# Tuning a minibinder against a Bursaphelenchus UBC core domain

The target is a UBC core domain-containing protein from Bursaphelenchus.

Target sequence: MDIPCGTIPNESPSIASSRLLAEANFLKENPIEDCEAFPQFDDIMKWTAVVRGPKGSYYEGGTFFFEMHFSKDYPHIPPLLVFLTRIYHPRINVKGEIDLPMLNQLTWNPCGTVGDVLKGVRALLMEKIEEDDDKQEETIAREWTKRFAC

Starting minibinder: MSDLERLAELLRELFSPEEKTEEEVREKAEEIISYVRSVAASASKDEKYKLRMIVFYYFPGQVRIYRYWDYNPEQRRILIRRFNELRKILR

Folding the sequences together gives this model.
């Protein structure tokens, strides 16, 4: 199994791929604390991302991987995000699919960037769970973080 | 061979399908850390970026690896700690 050295996949120029190449270079020059995303070396339309559990959150101390899948209609259509790390969150289901309002096609802003999406994911992990009597949901989220993200 | 190819080789060995003990995982991970430290000491920003792309390919993109880690939590903890260390070295 060989890794192409120092190459980005040789995709035909498109609005989506040109935009994503520019965004990759922007993130290279402007890293975000506790969040990173990289195009996969063989597919500019598929990125791997990591977010660290925010300090003060139920996810603190965890390292969470997810993928971002871009279509040829990007940036007019938002990316699809799929969590790879198991996580207990009301907006992330067992398949790793995320309900992040900014990614809804009706509200997605085509000027939004991969960096904005990373920050949105981090912000989602900062949210407190409403109506969490006896802190049952918080306890489960913290336990899953220790079991699967540490 | 090149630094990228050598790193990829080491990562493929770490994530090979053969079963490993916790100590074998710890030792291979340390070998990778030591190698990356030595290369990164004189690496350009662009070279570090390419090395990080290789790291990000092998750690999070392996569905098989995550299923294995569910059965081997201590190995996962070792690997996650070293992944985060690699991110700092290649910053």
């Amino acid at each position: 199994m060989d890794i192409p050295c120092g190459t980005i996949p040789n995709e035909s120029p498109s609005i989506a791929s040109s935009r994503l190449l520019a965004e990759a270079n922007f993130l290279k020059e402007n890293p975000i604390e506790d969040c990173e995303a990289f195009p996969q070396f063989d597919d500019i339309m598929k990125w791997t991302a990591v977010v660290r559990g925010p300090k003060g959150s139920y996810y603190e101390g965890g390292t969470f991987f997810f993928e971002m899948h871009f279509s040829k209609d990007y940036p007019h259509i938002p990316p699809l995000l799929v969590f790879l790390t198991r996580i207990y969150h009301p907006r992330i289901n067992v398949k790793g699919e995320i309900d992040l309002p900014m990614l809804n096609q009706l509200t997605w802003n085509p000027c939004g960037t991969v960096g904005d999406v990373l920050k949105g994911v981090r912000a989602l992990l900062m949210e407190k769970i409403e109506e969490d009597d006896d802190k049952q949901e918080e306890t489960i989220a913290r336990e899953w973080t220790k079991r699967f993200a540490c | 061979m090149s630094d990228l190819e050598r790193l990829a080789e080491l990562l493929r060995e770490l994530f090979s399908p053969e079963e490993k003990t916790e100590e074998e995982v710890r030792e291979k991970a340390e070998e990778i850390i030591s190698y990356v430290r030595s290369v990164a000491a004189s690496a350009s920003k662009d070279e570090k970026y390419k090395l990080r792309m290789i790291v990000f390919y092998y750690f999070p993109g392996q569905v098989r690896i995550y299923r294995y880690w569910d059965y081997n939590p201590e190995q996962r903890r070792i690997l996650i700690r070293r992944f985060n260390e690699l991110r700092k070295i290649l910053r």

Every structure and every change in binding described here is a computed prediction, not a measurement.

## Helix 3 and the target's sheet

Q: What do M53D, Y57H, Y58W and P60I do together in the binder's helix 3?

A: Predicted binding is much weaker, so the starting design remains the running best. Asp53 inherits methionine's place against target Phe38 and Phe41, probably a poor setting for a charge. His57 still meets Phe41, Ile60 keeps target Thr48 but loses Phe65, and position 58 has no lasting contact either way.

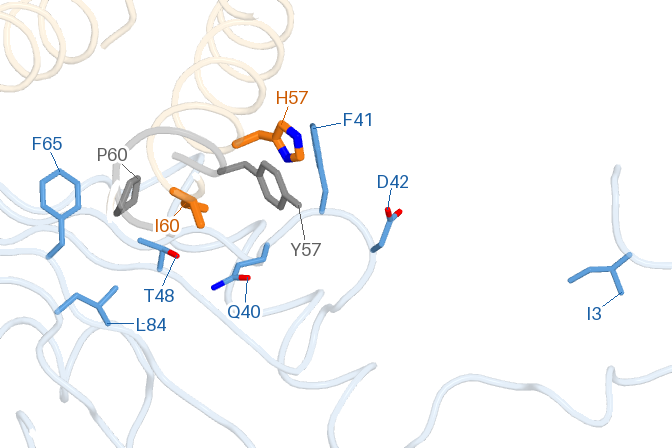
Y57H and P60I near target Phe41, Thr48 and Phe65, with old side chains gray, new ones orange and target residues blue. Dashes in these pictures mark polar contacts in a single prediction; some don't hold up in repeat predictions, and the text doesn't count them.

Q: How does F56L, in the same helix, fare alone?

A: It is expected to help, and joins the running best. Phenylalanine lies against target Glu36, Phe38, Thr48 and Val50. Leucine gives up Glu36, keeps the others and adds Ala49 and Phe65. A compact, branched side chain seems to fit these strands better than a flat ring.

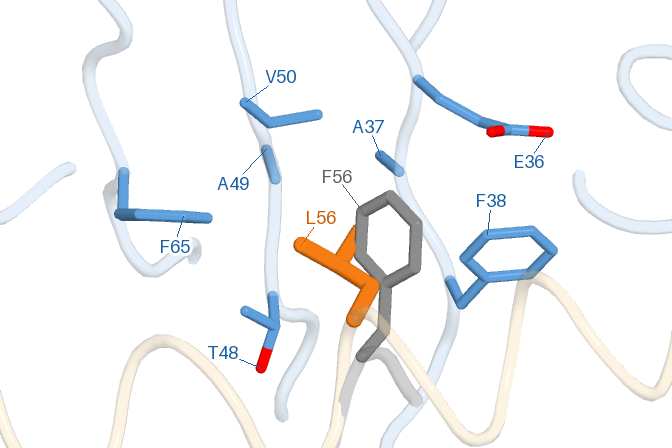
F56L among target Glu36, Phe38, Thr48, Ala49, Val50 and Phe65.

Q: What about P60A in helix 3 with N84H in helix 4?

A: The pair is predicted to stabilize the complex and is carried forward. Ala60 only grazes target Thr48 and Phe65, where proline sat snugly, but binder Phe59 now reaches Phe65. His84 keeps asparagine's hydrogen bond to target Thr63 and loses the one to target Arg52. Removing a proline may relax helix 3, though neither mutation is tested alone.

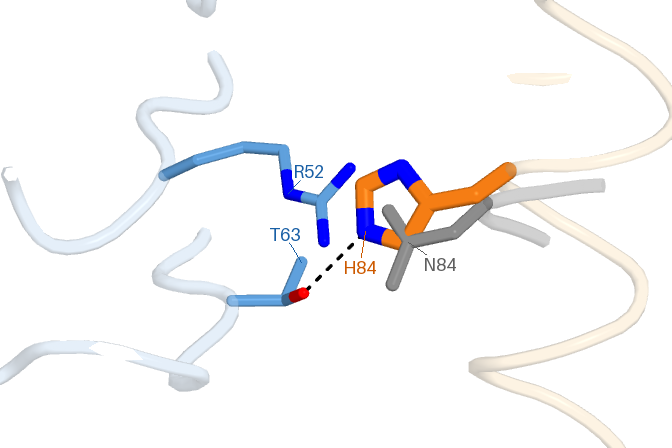
N84H beside target Arg52 and Thr63.

## The connecting loop and the ends of helix 3

Q: Does D70E, in the loop between helices 3 and 4, change anything?

A: Predicted binding is essentially unchanged, and the running best stands. Aspartate only skims target Arg86 and Phe148, while the longer glutamate forms a salt bridge with the first and rests on the second. Water may compete for such a bridge, leaving little net gain.

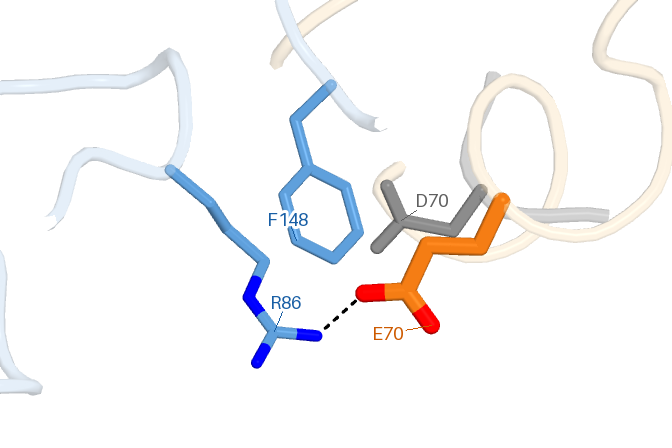
D70E with target Arg86 and Phe148.

Q: What follows from D46S, Y49A and A60Y in helix 3, plus I80L in helix 4?

A: The calculation strongly disfavors this variant, and it is dropped. Ser46 loses the salt bridge to target Lys28, and Ala49 no longer reaches target Phe38. Tyr60 gains a hydrogen bond to target Glu67, and Leu80 adds target Thr63. Those gains may not repay the losses, or tyrosine may crowd position 60.

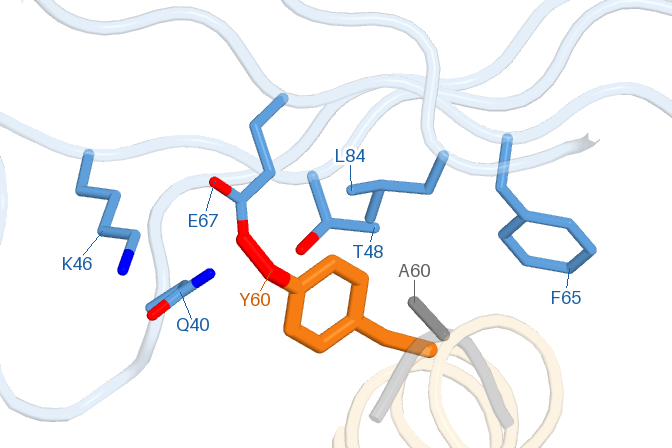
A60Y near target Thr48, Phe65, Glu67 and Leu84.

Q: How does I65A in helix 3 compare?

A: It is expected neither to help nor to hurt, and is not kept. Neither side chain makes lasting contact with the target, which probably explains the indifference.

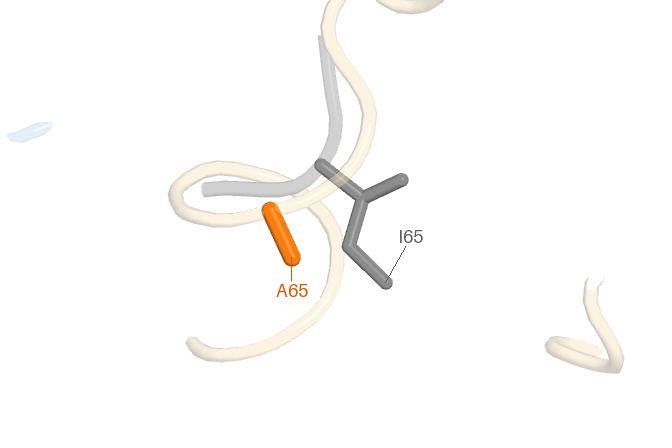
I65A, with no target residue close enough to draw.

Q: What happens with Y49H, F59W and A60G in helix 3, and R77G in helix 4?

A: They are predicted to diminish binding, so the running best holds. His49 still meets target Lys28 and Phe38, Trp59 still meets Phe65, and positions 60 and 77 remain marginal. The contacts do not explain the result, though glycines tend to loosen helices.

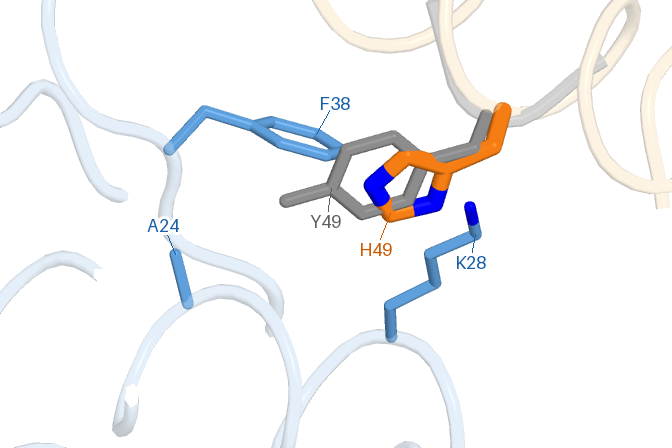
Y49H beside target Lys28 and Phe38.

## Helix 4 and the target's C-terminus

Q: What comes of L56P in helix 3 with R76E, R77Q and F83L in helix 4?

A: Predicted binding is far weaker, and the variant is discarded. It cannot be placed reliably on the target, so its contacts are unknown. In the running best, Leu56 and Phe83 cover target Val50 and Phe65, and Arg76 hydrogen-bonds to the backbone of target Arg147 and Cys150. Proline could distort helix 3, and glutamate cannot donate those bonds.

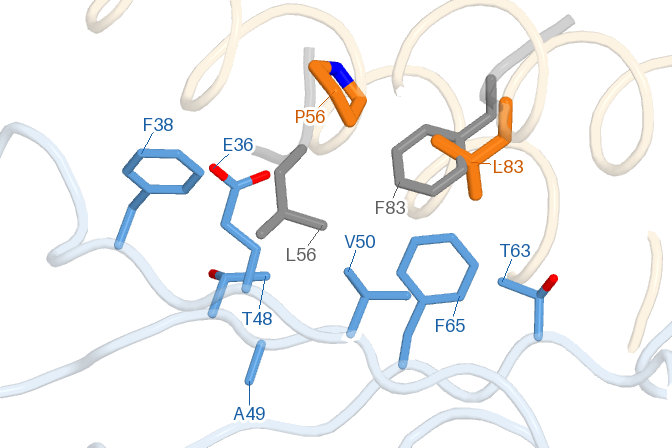
L56P and F83L laid onto the earlier design's pose, near target Phe38, Val50, Thr63 and Phe65.

Q: And F59Q in helix 3 with I80E, F83I and R87F in helix 4?

A: This set is expected to hurt badly and is not adopted. The binder shifts on the target. Ile83 loses phenylalanine's hold on target Val50, Thr63 and Phe65, and Phe87 cannot replace arginine's salt bridge to target Glu36. Gln59 and Glu80 keep target Phe65 and Cys150, respectively, but bring polar groups to formerly hydrophobic contacts.

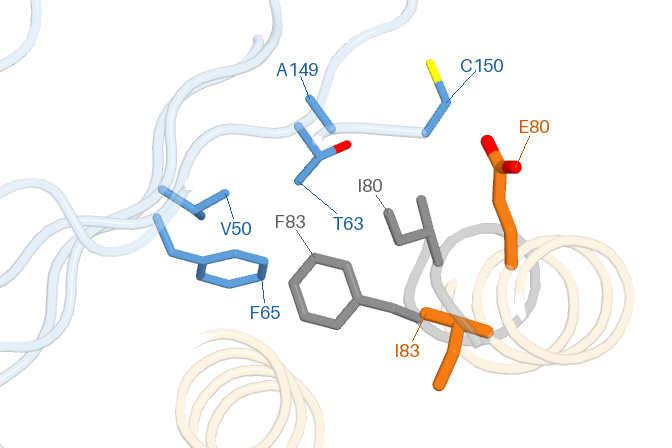
I80E and F83I with target Val50, Thr63, Phe65, Ala149 and Cys150.

## Across both helices to the target's loops

Q: What is the effect of Y49R and V63M in helix 3, D70E in the loop and H84N in helix 4?

A: The combination is predicted to boost binding and becomes the running best. Arg49 keeps tyrosine's contacts with target Lys28 and Phe38, despite sharing lysine's charge. Met63 retains target Phe65 but releases Leu84, which binder Arg67 now contacts while hydrogen-bonding to the backbone of target Val94. Glu70 has no lasting partner, and the restored Asn84 still bonds to target Thr63. Arg67's new reach might explain the gain, but no single mutation can be credited.

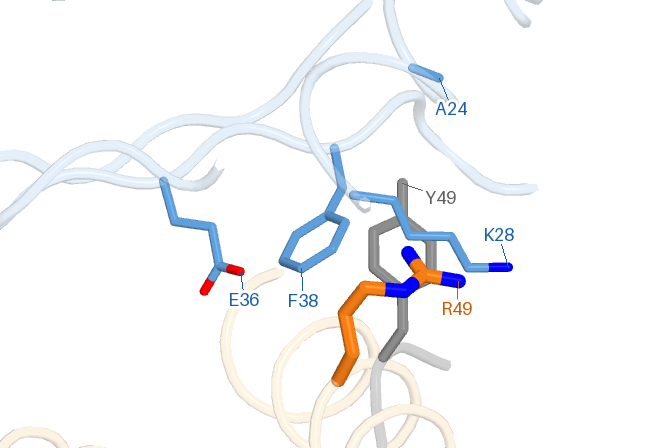
Y49R near target Lys28, Glu36 and Phe38.

Q: How do F59M, R67T and Y68K in helix 3 fare with I80T in helix 4?

A: They are predicted to destabilize the complex severely, and none is kept. Thr67 loses all of arginine's contacts with target Leu84, Arg86 and Val94, presumably for lack of reach. Thr80 keeps target Cys150 but loses Ala149. Met59 stays against target Phe65, while position 68 remains unengaged.

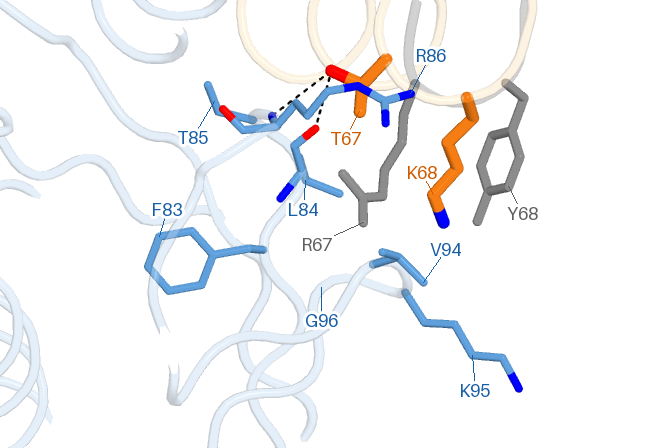
R67T and Y68K near target Leu84, Arg86 and Val94.

Q: What do R77N and F83V do in helix 4?

A: Predicted binding is much weaker, leaving the running best in place. Position 77 only brushes target Arg147 and Cys150 before and after. Val83, however, loses target Val50 and Thr63 and scarcely reaches Phe65, while binder Leu56 slips off target Thr48. The missing ring is the likelier cause, consistent with the leucine and isoleucine variants, though both of those carry other mutations.

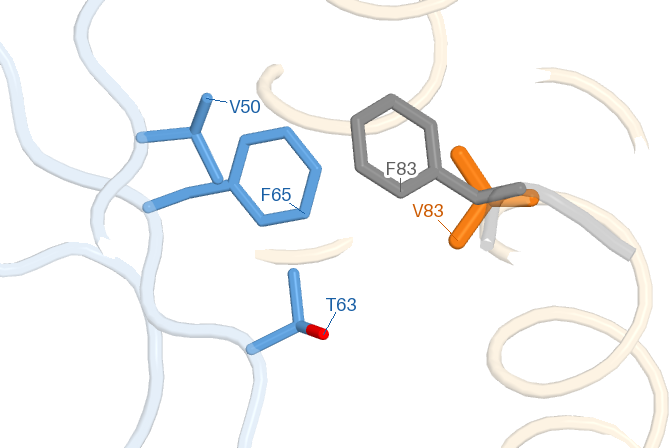
F83V facing target Val50, Thr63 and Phe65.

## The flanks of helix 3

Q: What about D46N with Y57I?

A: The calculation shows no real preference, so the running best stays. Asn46 gives up the salt bridge to target Lys28. Ile57 keeps target Phe41 but loses Gln40, and binder Tyr58 gains contact with Phe41. Unless the effects cancel, neither that bridge nor the ring at 57 seems essential.

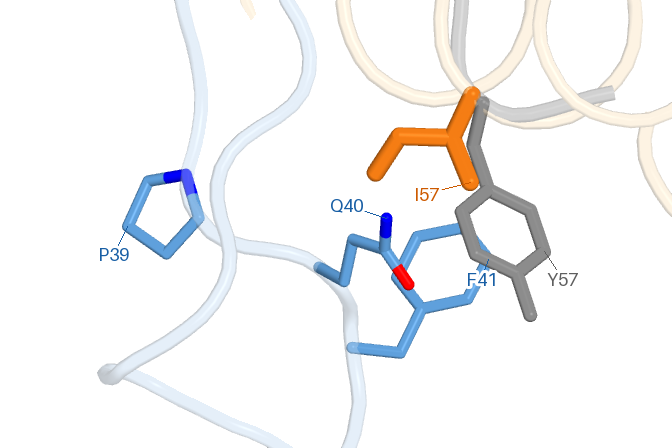
Y57I beside target Gln40 and Phe41.

Q: How does F59M pair with R64L?

A: The pair is expected to hurt and is set aside. Leu64 keeps arginine's contact with target Leu84 but forfeits its salt bridge to Glu67. Met59 still meets target Phe65, though without ring-to-ring contact. Either loss could matter, and a new bridge from binder Glu70 to target Arg86 does not make up the difference.

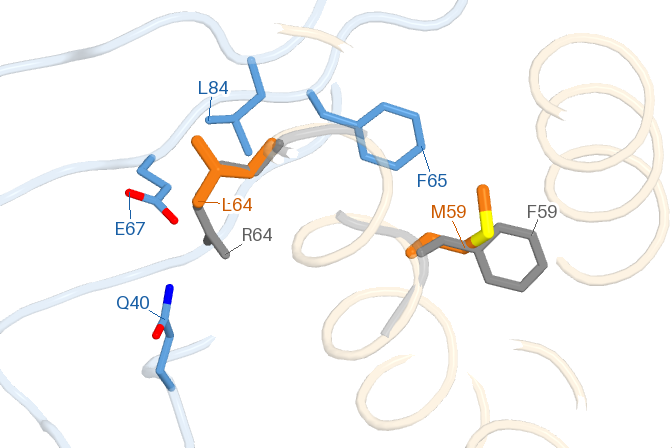
R64L and F59M near target Phe65, Glu67 and Leu84.

Q: What is the outcome of R52K with F59L?

A: This variant is disfavored by the calculation and is not carried forward. Binder Lys52 preserves arginine's salt bridge to target Glu36 and its contact with Phe38. Leu59 stays on target Phe65, while binder Leu56 loses target Ala49. With so little changed, the contacts offer no clear explanation.

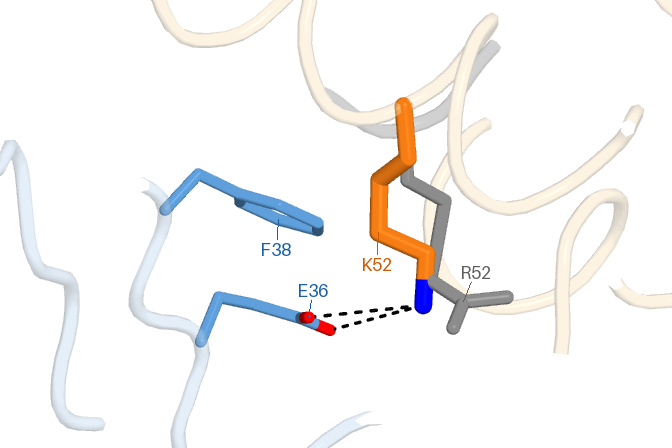
R52K beside target Glu36 and Phe38.

Q: What happens when M53N, I54T and R64Q join R77M in helix 4?

A: They are predicted to diminish binding sharply, and the running best holds. Asn53 and Thr54 both lose target Phe41, and binder Arg49 and Arg52 come away from Phe38. Gln64 trades the salt bridge to target Glu67 for a hydrogen bond, while Met77 remains marginal. As with M53D, polar replacements appear ill suited to the target's aromatic rings.

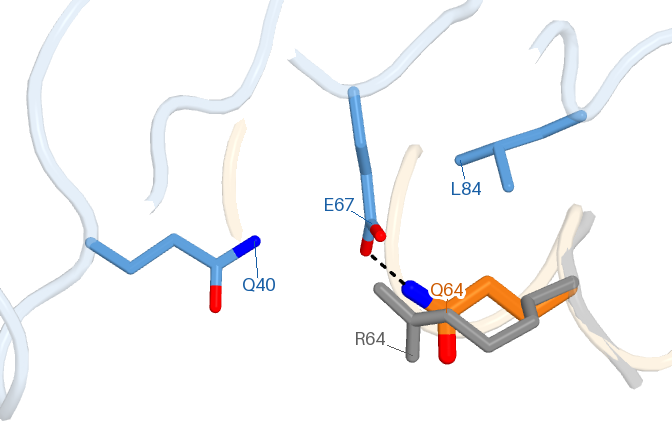
R64Q with target Gln40, Glu67 and Leu84.

Q: What do Y57F and R67P bring?

A: Predicted binding is weaker, so neither is adopted. Phe57 keeps target Gln40 but loses Phe41. Pro67 loses the contacts with target Leu84, Arg86 and Val94, just as threonine does, and may also disturb the helix. That shared loss makes position 67 the stronger suspect.

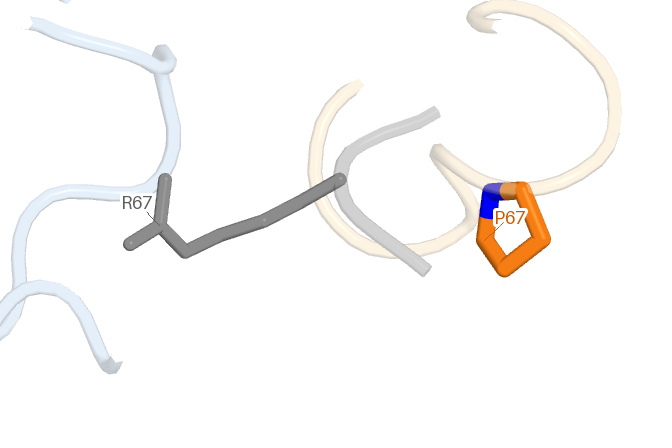
R67P, with the old binder laid onto the new pose and no target residue close enough to draw.

## The whole interface

The best design overall differs from the start by Y49R, F56L, P60A, V63M and D70E, with position 84 back at asparagine. Its interface is modelled with confidence, and its predicted binding is much stronger than the starting design's.

Final minibinder: MSDLERLAELLRELFSPEEKTEEEVREKAEEIISYVRSVAASASKDEKRKLRMIVLYYFAGQMRIYRYWEYNPEQRRILIRRFNELRKILR

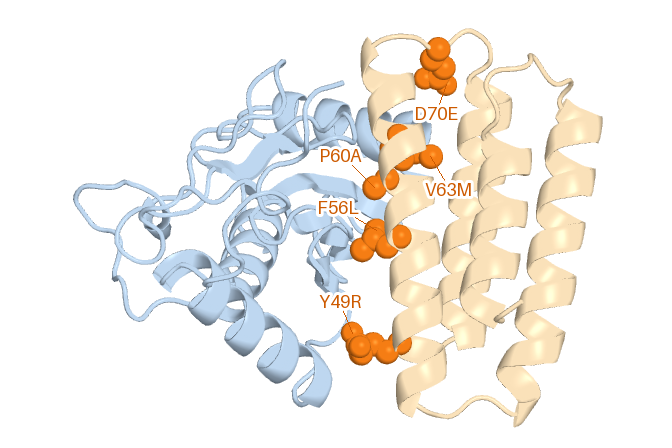
The final complex, with the target pale blue, the binder pale orange and side chains that differ from the start as orange spheres.

## What this target wants from a binder

The predictions favor hydrophobic coverage of the target's sheet around Phe38, Thr48, Val50 and Phe65. Leucine at binder position 56 has the most direct support, because it is tested alone. The other preferences come from grouped mutations and are less certain: phenylalanine at 83 and 59 against target Phe65, nonpolar side chains at 53 and 54 against target Phe41, a small alanine at 60, and isoleucine at 80 against the target's C-terminus.

Around that core, the predictions favor long, positively charged side chains. Binder Arg52 and Arg87 pair with target Glu36, Arg64 pairs with Glu67, and Arg67 and Arg76 reach the target's backbone at Val94 and Arg147. Salt bridges from binder positions 46 and 70 seem to matter little.

The changes to avoid, by the same predictions, are shrinking binder Phe83, shortening Arg67, putting polar groups against the target's phenylalanines, and introducing proline or glycine into the binding helices.